Side-chain replacements in a minibinder against a cyclophilin-like protein

The starting design was a 92-residue helical minibinder that rested its third and fourth helices on a largely aromatic surface of the target, a cyclophilin-like domain-containing protein from Bacillota.

Target sequence: MKIRVTNNDLTIDYELNDSSAAKDLFSQLPITTEIKNYSDDEKIFYPKELDTSSTPSANAQAGDLGYFAPWGDVVLYYKDFGSYPGLYVLGKVINGKDNIEKLSGQVTISKLD

Starting binder sequence: SNLSVEEKKALVREMFQEVKELKNAGNIDEAVDKLAEIRDLSEELADQSEEDKGFYFALSKILKRLVDTSRSGEISLEKFKKIANALIEAQQ

Folding the sequences together gives this model.
Amino acid sequence: MKIRVTNNDLTIDYELNDSSAAKDLFSQLPITTEIKNYSDDEKIFYPKELDTSSTPSANAQAGDLGYFAPWGDVVLYYKDFGSYPGLYVLGKVINGKDNIEKLSGQVTISKLD
Amino acid sequence: SNLSVEEKKALVREMFQEVKELKNAGNIDEAVDKLAEIRDLSEELADQSEEDKGFYFALSKILKRLVDTSRSGEISLEKFKKIANALIEAQQ
């Protein structure tokens, strides 16, 4: 499963893993939303609640696509973060890693096929 | 301070129990202030514990966001309670 996050100028592609939460996110696409920059290490958006029932927690690193269930946000990491209960990794950047920190404004998240 | 790394970890767990009690009593501003203390202690632990650095770094960042958004009024009381409960459960 591959997805594209894009605005007018920048494109970022991710390969999703086979976790329940990654599959649930994929089923919700396309999404058009405002990307938010939170702190100096996160770009975020809010999907409908993801099913984490078969999703192992993991260590979130720069270039990972994450989900923090208590907040309900998908996170585009451009710096290493760490691991915490309720934090899941949904996939990894395959193109446009340098664009993550620059991404702003309204974005479309779509299936890449 | 003069606390060991393990004493600080135990203090974090005790302070989360205090947050639970304050939140359940409706003392939300005090609960937020206690969460800010846990945030600061978690930053210290992330610098001092190589084994648990990732956990305490993540916790400090999560708490920074929770404290900041609660004080600004950006999140609802319902959202605050949901997130605080998840963090309390993660401590056992």
């Amino acid at each position: 499963m591959k997805i594209r996050v894009t605005n007018n100028d920048l494109t970022i592609d991710y390969e999703l893993n086979d976790s329940s939460a990654a599959k649930d996110l994929f089923s919700q696409l396309p999404i058009t939303t405002e990307i938010k920059n939170y702190s100096d290490d996160e770009k975020i958006f809010y999907p409908k609640e993801l099913d984490t029932s078969s999703t192992p927690s993991a260590n979130a690193q720069a270039g990972d696509l994450g989900y923090f269930a208590p907040w309900g946000d998908v996170v585009l990491y451009y710096k290493d973060f760490g691991s915490y209960p309720g934090l899941y990794v949904l996939g990894k950047v395959i193109n446009g890693k340098d664009n993550i920190e620059k991404l702003s404004g309204q974005v479309t998240i779509s299936k890449l096929d | 301070s003069n606390l060991s790394v393990e004493e600080k970890k135990a203090l974090v767990r005790e302070m989360f129990q205090e947050v639970k009690e304050l939140k359940n009593a409706g003392n939300i501003d005090e609960a937020v202030d206690k969460l800010a203390e846990i945030r600061d202690l978690s930053e210290e632990l992330a610098d001092q514990s190589e084994e648990d650095k990732g956990f305490y770094f993540a916790l400090s960042k999560i708490l920074k966001r929770l404290v900041d958004t609660s004080r600004s009024g950006e999140i609802s009381l319902e959202k605050f309670k949901k997130i605080a409960n998840a963090l309390i459960e993660a401590q056992q």

At one end of the interface, binder Phe55, Leu59, Leu87 and Ala90 gathered around target Tyr84. At the other, binder Arg65, Leu66, Ile75, Lys79 and Ile83 met target Trp71. All structures and outcomes here came from computational prediction, and none was measured in an assay. Each mutant was made from the running best and compared with it, and every replacement refers to the binder.

The first mutant combined Arg65Tyr and Leu66Met. Arg65 had lain against target Tyr38 and Trp71, hydrogen-bonded to Tyr46 and formed a salt bridge with Asp73, while Leu66 had touched Trp71. The pair was predicted to make a far looser binder than the running best. The mutant could not be placed reliably on the target. Losing the positive charge beside Asp73 may have hurt, but the two effects could not be separated.

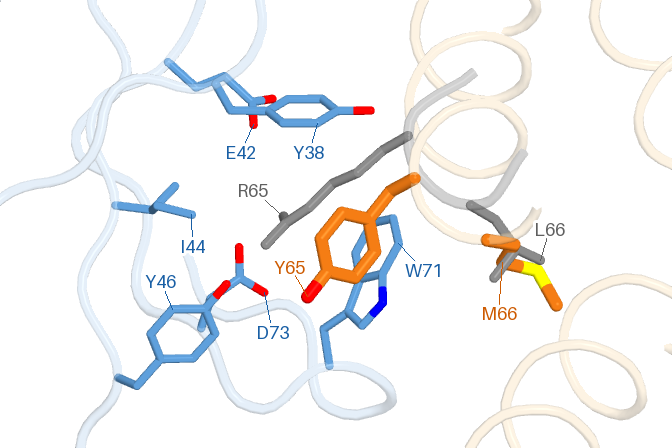
Arg65Tyr and Leu66Met near target Tyr38, Tyr46, Trp71 and Asp73, with old side chains in gray, new ones in orange and target residues in blue. Here and below, any dashes link polar atoms that lie close in one sampled model; some don't hold up in repeat predictions, and the text doesn't count them.

Phe57Tyr added a hydroxyl to a helix 3 ring that had leaned on target Phe81. In the model, this mutant looked like a wash and was set aside. Tyrosine kept the same contact, and its hydroxyl apparently found nothing useful to do.

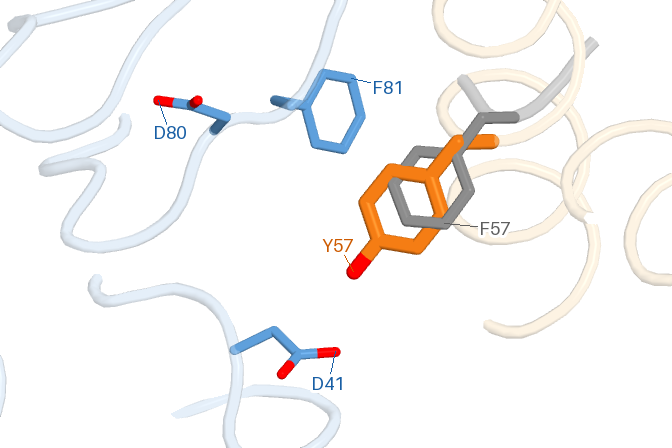
Phe57Tyr beside target Asp80 and Phe81.

Ile62Met and Leu66Val came together on helix 3, where Ile62 had touched target Phe68 and Tyr84, and Leu66 had touched Trp71. The pair was expected to weaken binding and was dropped. Met62 additionally reached Phe81, Val66 still met Trp71, and binder Ala58 gained Tyr84. The added contacts did not explain the decline.

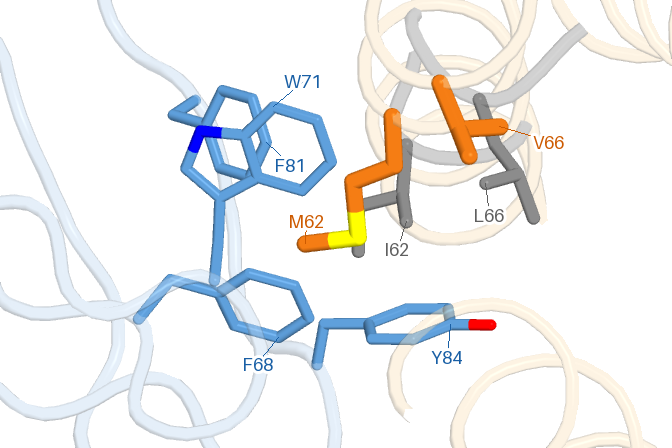
Ile62Met and Leu66Val among target Phe68, Trp71, Phe81 and Tyr84.

Phe57Ser put a small polar side chain in place of the ring that had leaned on target Phe81. With it, predicted binding appeared enhanced, and the mutant became the running best. Ser57 hydrogen-bonded to the backbone of Phe81. Binder Gly54 and Lys61 gained hydrogen bonds to the backbone of target Ser83 and Asp80, respectively, and binder Ala58 met Gly82. Removing the ring probably let helix 3 settle against this loop, which would also explain why tyrosine had offered nothing.

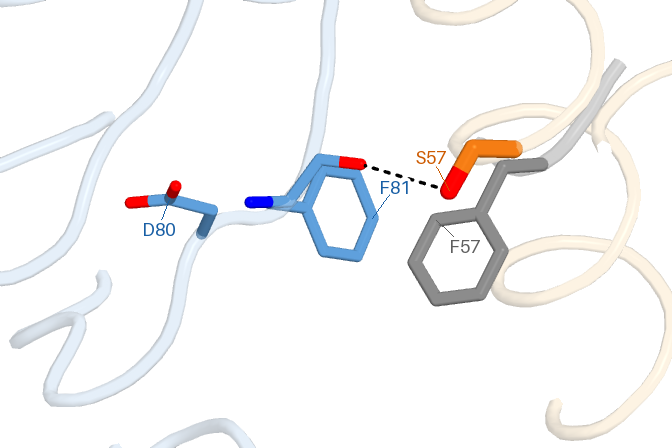
Phe57Ser beside target Asp80 and Phe81.

Leu66Met was then tried alone, at a position that had rested on target Trp71. It was computed to make a looser binder and was not kept. Methionine only grazed Trp71, and a hydrogen bond from binder Asp68 to target Tyr38 disappeared. Leucine's shape probably suited the indole ring better than a flexible, unbranched chain did.

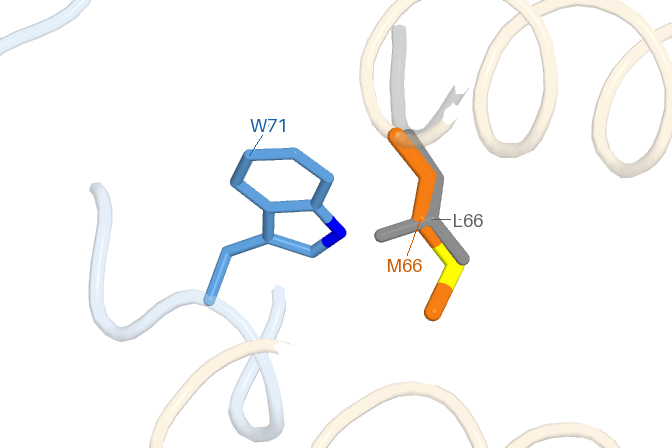
Leu66Met beside target Trp71.

Ile62His was paired with Arg65Lys. Ile62 by then touched target Phe68, Phe81 and Tyr84, and Arg65 retained its contacts with Tyr38, Tyr46, Trp71 and Asp73. The modelled mutant looked like a large step backward. His62 lost Phe81, while Lys65 lost the Tyr46 hydrogen bond but formed salt bridges with both Glu42 and Asp73. Binder Gly54 and Ala58 also let go of target Ser83 and Gly82. A polar histidine among aromatic rings was a plausible cause, though it was not tested alone.

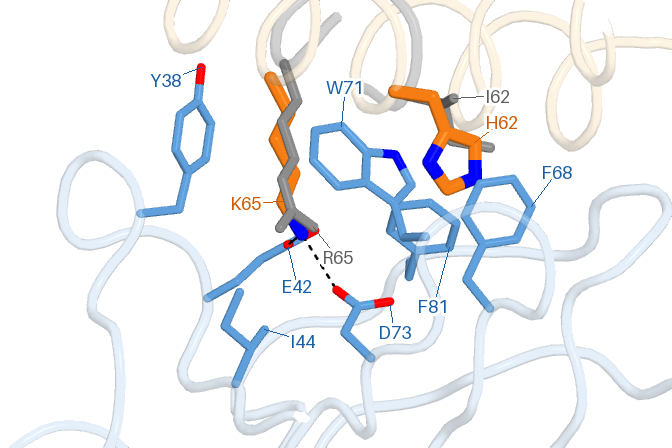
Ile62His and Arg65Lys near target Glu42, Phe68, Trp71, Asp73 and Phe81.

Val67Ile came with Lys79Phe. Val67 had made no lasting contact with the target, and Lys79, on helix 4, had lain against target Trp71. Together they were predicted to strengthen binding, and both entered the running best. Phe79 rested on Trp71, binder Lys82 hydrogen-bonded to the backbone of target Pro70, and binder Ile83 gained contact with that proline. Ring-to-ring packing was the likelier explanation because Ile67 stayed off the target, although an indirect contribution from it remained possible.

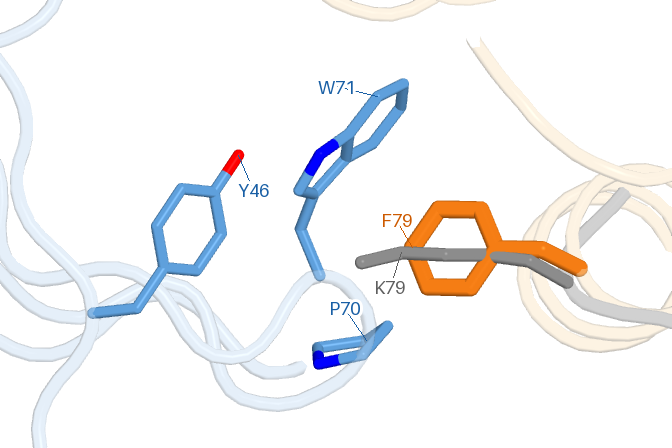
Lys79Phe near target Tyr46, Pro70 and Trp71.

Ala90Lys lengthened a helix 4 residue that had sat against target Tyr84 and Pro85. In its presence, computed binding appeared greatly diminished. Lys90 kept both contacts and binder Gln91 gained a hydrogen bond to Tyr84, but binder Lys82 lost its bond to Pro70. A long, charged side chain may have fitted this nonpolar spot poorly and shifted the helix.

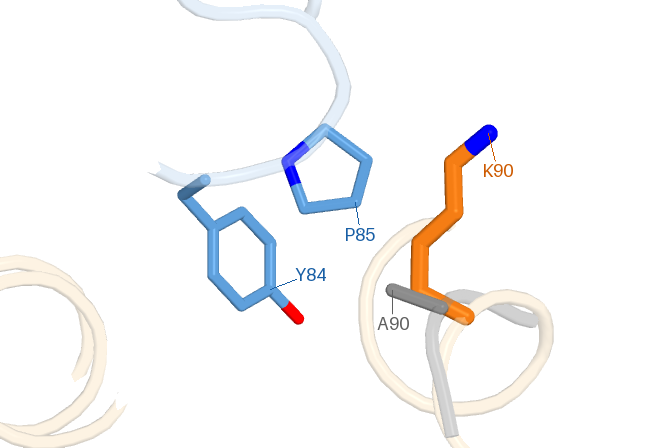
Ala90Lys against target Tyr84 and Pro85.

Ile75Leu and Leu87Ala were made together. Ile75, in the loop between the two helices, had only brushed target Trp71, whereas Leu87 had pressed against Tyr84. The pair was predicted to give a far looser binder, and no dependable bound arrangement emerged. Stripping hydrophobic cover from Tyr84 seemed the greater disturbance, but neither replacement was isolated.

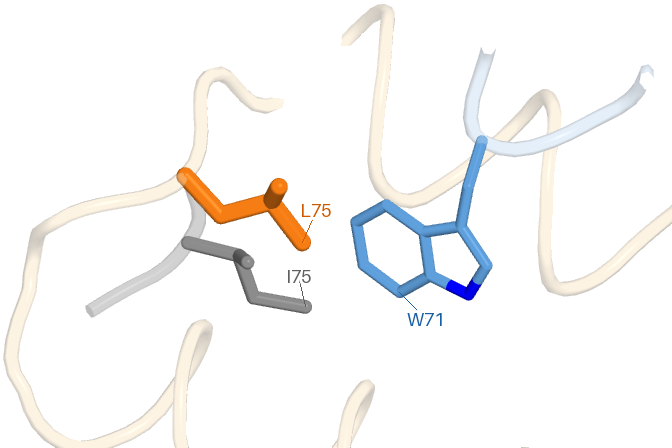
Ile75Leu beside target Trp71.

Phe55Trp was combined with Ile75Met. Phe55, on helix 3, had lain on target Tyr84 and Pro85, and Ile75 had been at the fringe of Trp71. By prediction, this mutant looked like a major setback. Trp55 kept both partners, Met75 made fuller contact with Trp71, and binder Gln91 bonded to Tyr84, but the bond from binder Lys82 to Pro70 was lost. These changes did little to explain so large a decline.

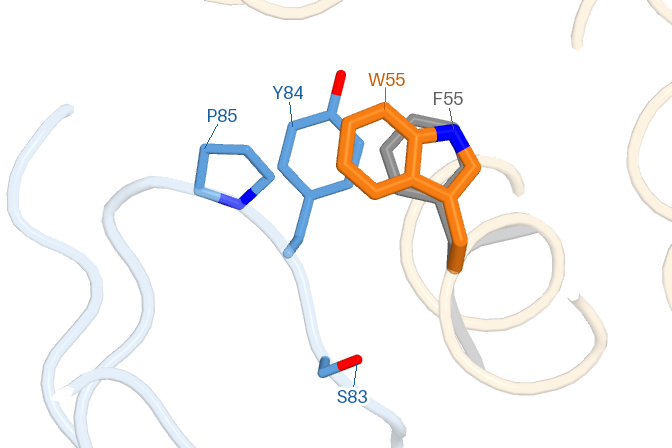
Phe55Trp near target Ser83, Tyr84 and Pro85.

Ala58Leu enlarged a helix 3 residue that had nestled against target Phe81, Gly82 and Tyr84. It was expected to weaken binding severely, and the model could not settle on a complex. The helix ran close to the target backbone here, so there was probably no room for leucine.

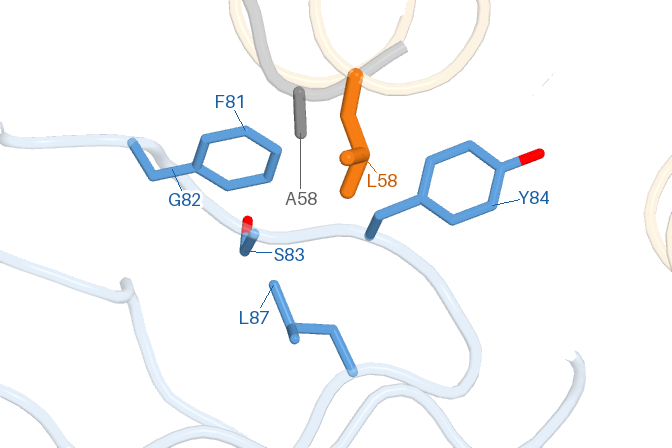
Ala58Leu near target Phe81, Gly82, Ser83 and Tyr84.

Phe55Trp was next made alone, again replacing the ring on target Tyr84 and Pro85. Predicted binding appeared sharply diminished. Tryptophan touched the same two residues, and binder Gln91 again bonded to Tyr84. The replacement could therefore account for the earlier decline without Ile75Met. The contacts gave no clear cause, though the larger ring may have fitted awkwardly.

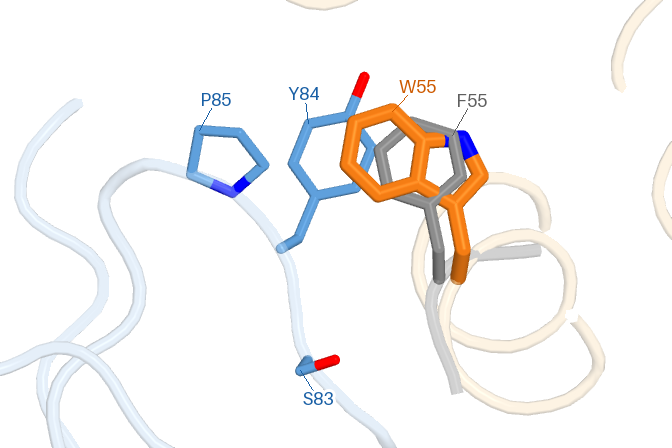
Phe55Trp as a single replacement near target Ser83, Tyr84 and Pro85.

Phe79Met exchanged the ring resting on target Trp71 for a flexible chain. It was computed to make a much looser binder. Met79 found no stable contact, and the hydrogen bonds from binder Ser57 and Lys82 to the backbone of target Phe81 and Pro70 both vanished. The phenyl ring had apparently helped to seat the binder as a whole.

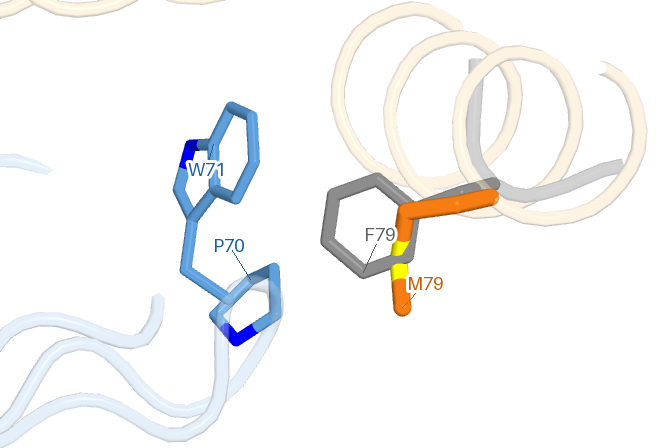
Phe79Met near target Pro70 and Trp71.

Ala90Val and Gln91His altered neighbours at the end of helix 4. Ala90 had touched target Tyr84 and Pro85, while Gln91 had only skimmed Tyr84. The modelled mutant looked like an improvement, and both replacements were carried forward. Val90 kept alanine's partners, and His91 both leaned on Tyr84 and hydrogen-bonded to it. Compact valine may have filled space that lysine overran, and histidine may have added cover for the tyrosine, but the credit could not be divided.

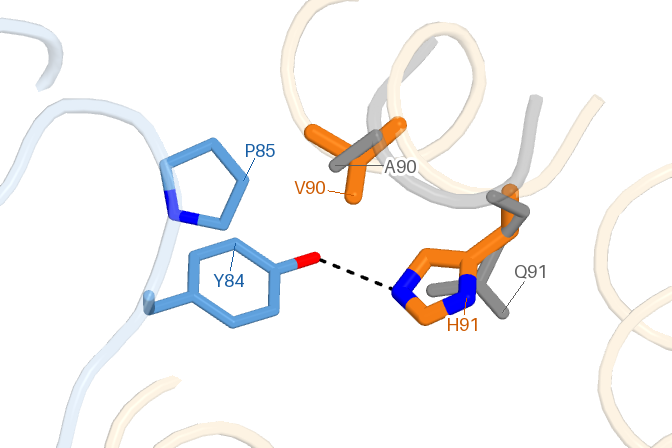
Ala90Val and Gln91His against target Tyr84 and Pro85.

Arg65Lys was then paired with Val90Leu. Arg65 had engaged target Tyr38, Tyr46, Trp71 and Asp73, and Val90 had rested on Tyr84 and Pro85. The combination was predicted to weaken binding greatly. Lys65 again traded the Tyr46 hydrogen bond for a salt bridge with Glu42, and Leu90 kept valine's partners. However, binder Lys82, Ile83 and Ala86 all lost target Pro70. This suggested that a longer residue at position 90 had displaced helix 4, although Lys65 could have contributed.

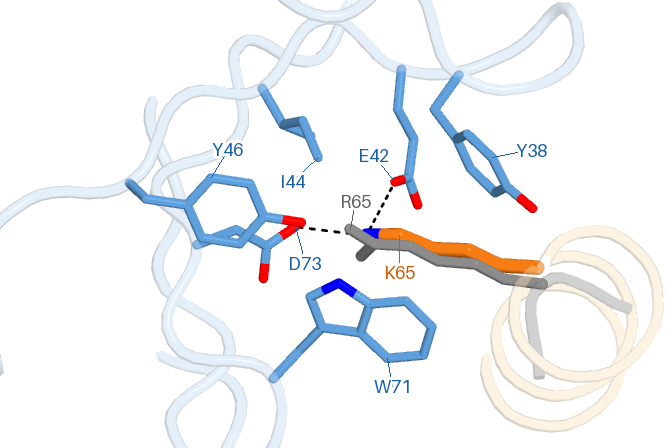
Arg65Lys near target Tyr38, Glu42, Tyr46, Trp71 and Asp73.

Phe79Leu put a branched aliphatic side chain where the ring had met target Trp71. With it, computed binding appeared diminished. Leu79 did not hold on to the target, and binder Lys82 and Ile83 lost Pro70. Taken with the methionine result, this implied that hydrophobicity alone was insufficient and that the ring's flat face mattered.

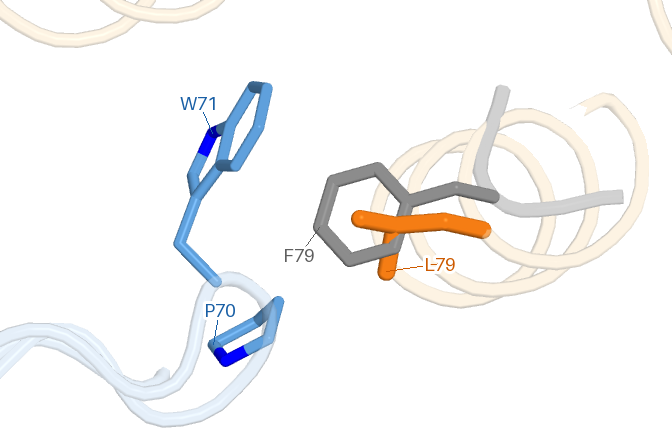
Phe79Leu near target Pro70 and Trp71.

Phe55Val shrank the residue that had covered target Tyr84 and Pro85. It was predicted to make a far looser binder. Valine still touched Tyr84 but no longer reached Pro85. Since tryptophan had also fared badly, the site seemed to need something close to phenylalanine in size and shape.

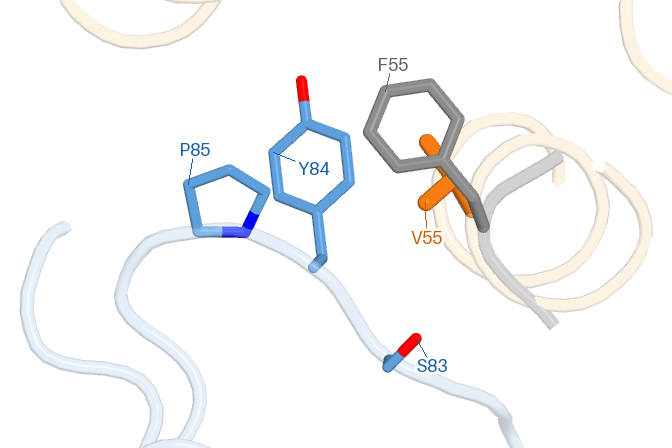
Phe55Val near target Ser83, Tyr84 and Pro85.

Arg65Lys was also combined with Asp68Gly. Arg65 had contacted target Tyr38, Tyr46, Trp71 and Asp73, while binder Asp68 by then had no persistent target partner. In the model, this mutant looked about even, and the running best stayed. Lys65 lay against Tyr38 and Trp71 and formed salt bridges with Glu42 and Asp73, and Gly68 stayed clear of the target. The extra salt bridge may have offset the missing Tyr46 bond. Unless Gly68 was compensating, the earlier declines with Lys65 probably owed more to Ile62His and Val90Leu.

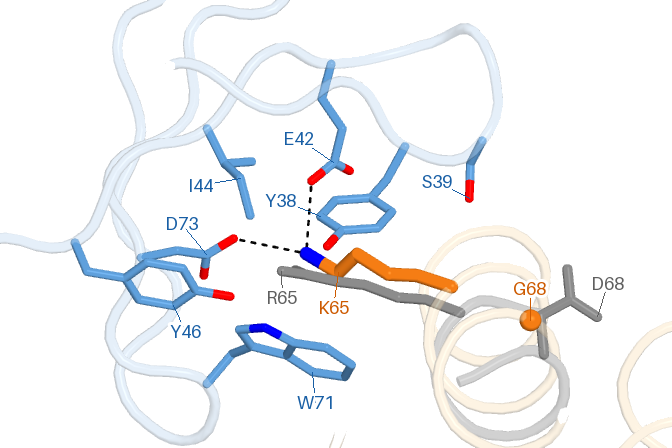
Arg65Lys and Asp68Gly near target Tyr38, Glu42, Tyr46, Trp71 and Asp73.

The overall best design carried Phe57Ser, Val67Ile, Lys79Phe, Ala90Val and Gln91His. It was predicted to bind far better than the starting design, and its interface was modelled with confidence.

Final binder sequence: SNLSVEEKKALVREMFQEVKELKNAGNIDEAVDKLAEIRDLSEELADQSEEDKGFYSALSKILKRLIDTSRSGEISLEFFKKIANALIEVHQ

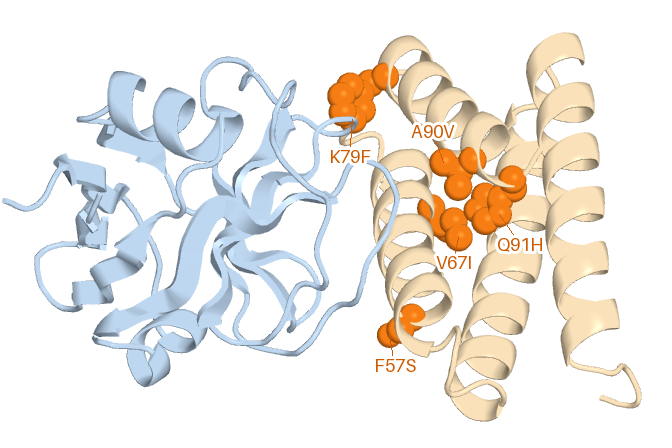
The whole final complex, with the target in pale blue, the binder in pale orange and side chains that differ from the start as orange spheres.

The predictions favored closely fitted hydrophobic cover at both ends of the site. Around target Tyr84 and Pro85, that meant phenylalanine at binder position 55, leucines at 59 and 87, and compact Val90 together with His91, with Ile62 bridging to target Phe68 and Phe81. Around target Trp71 and Pro70, it meant an aromatic ring at binder position 79, supported by Leu66 and Ile83. Small residues at binder positions 57 and 58 appeared to let helix 3 approach the target backbone from Asp80 to Ser83, and this closeness may have mattered more than the Ser57 hydrogen bond, which was not among the final contacts. A positive side chain at binder position 65 suited target Asp73, with arginine also reaching Tyr46. The predictions argued against bulk at binder positions 57 and 58, long side chains at 90, methionine at 66, aliphatic substitutes for Phe79, and either enlarging or shrinking Phe55.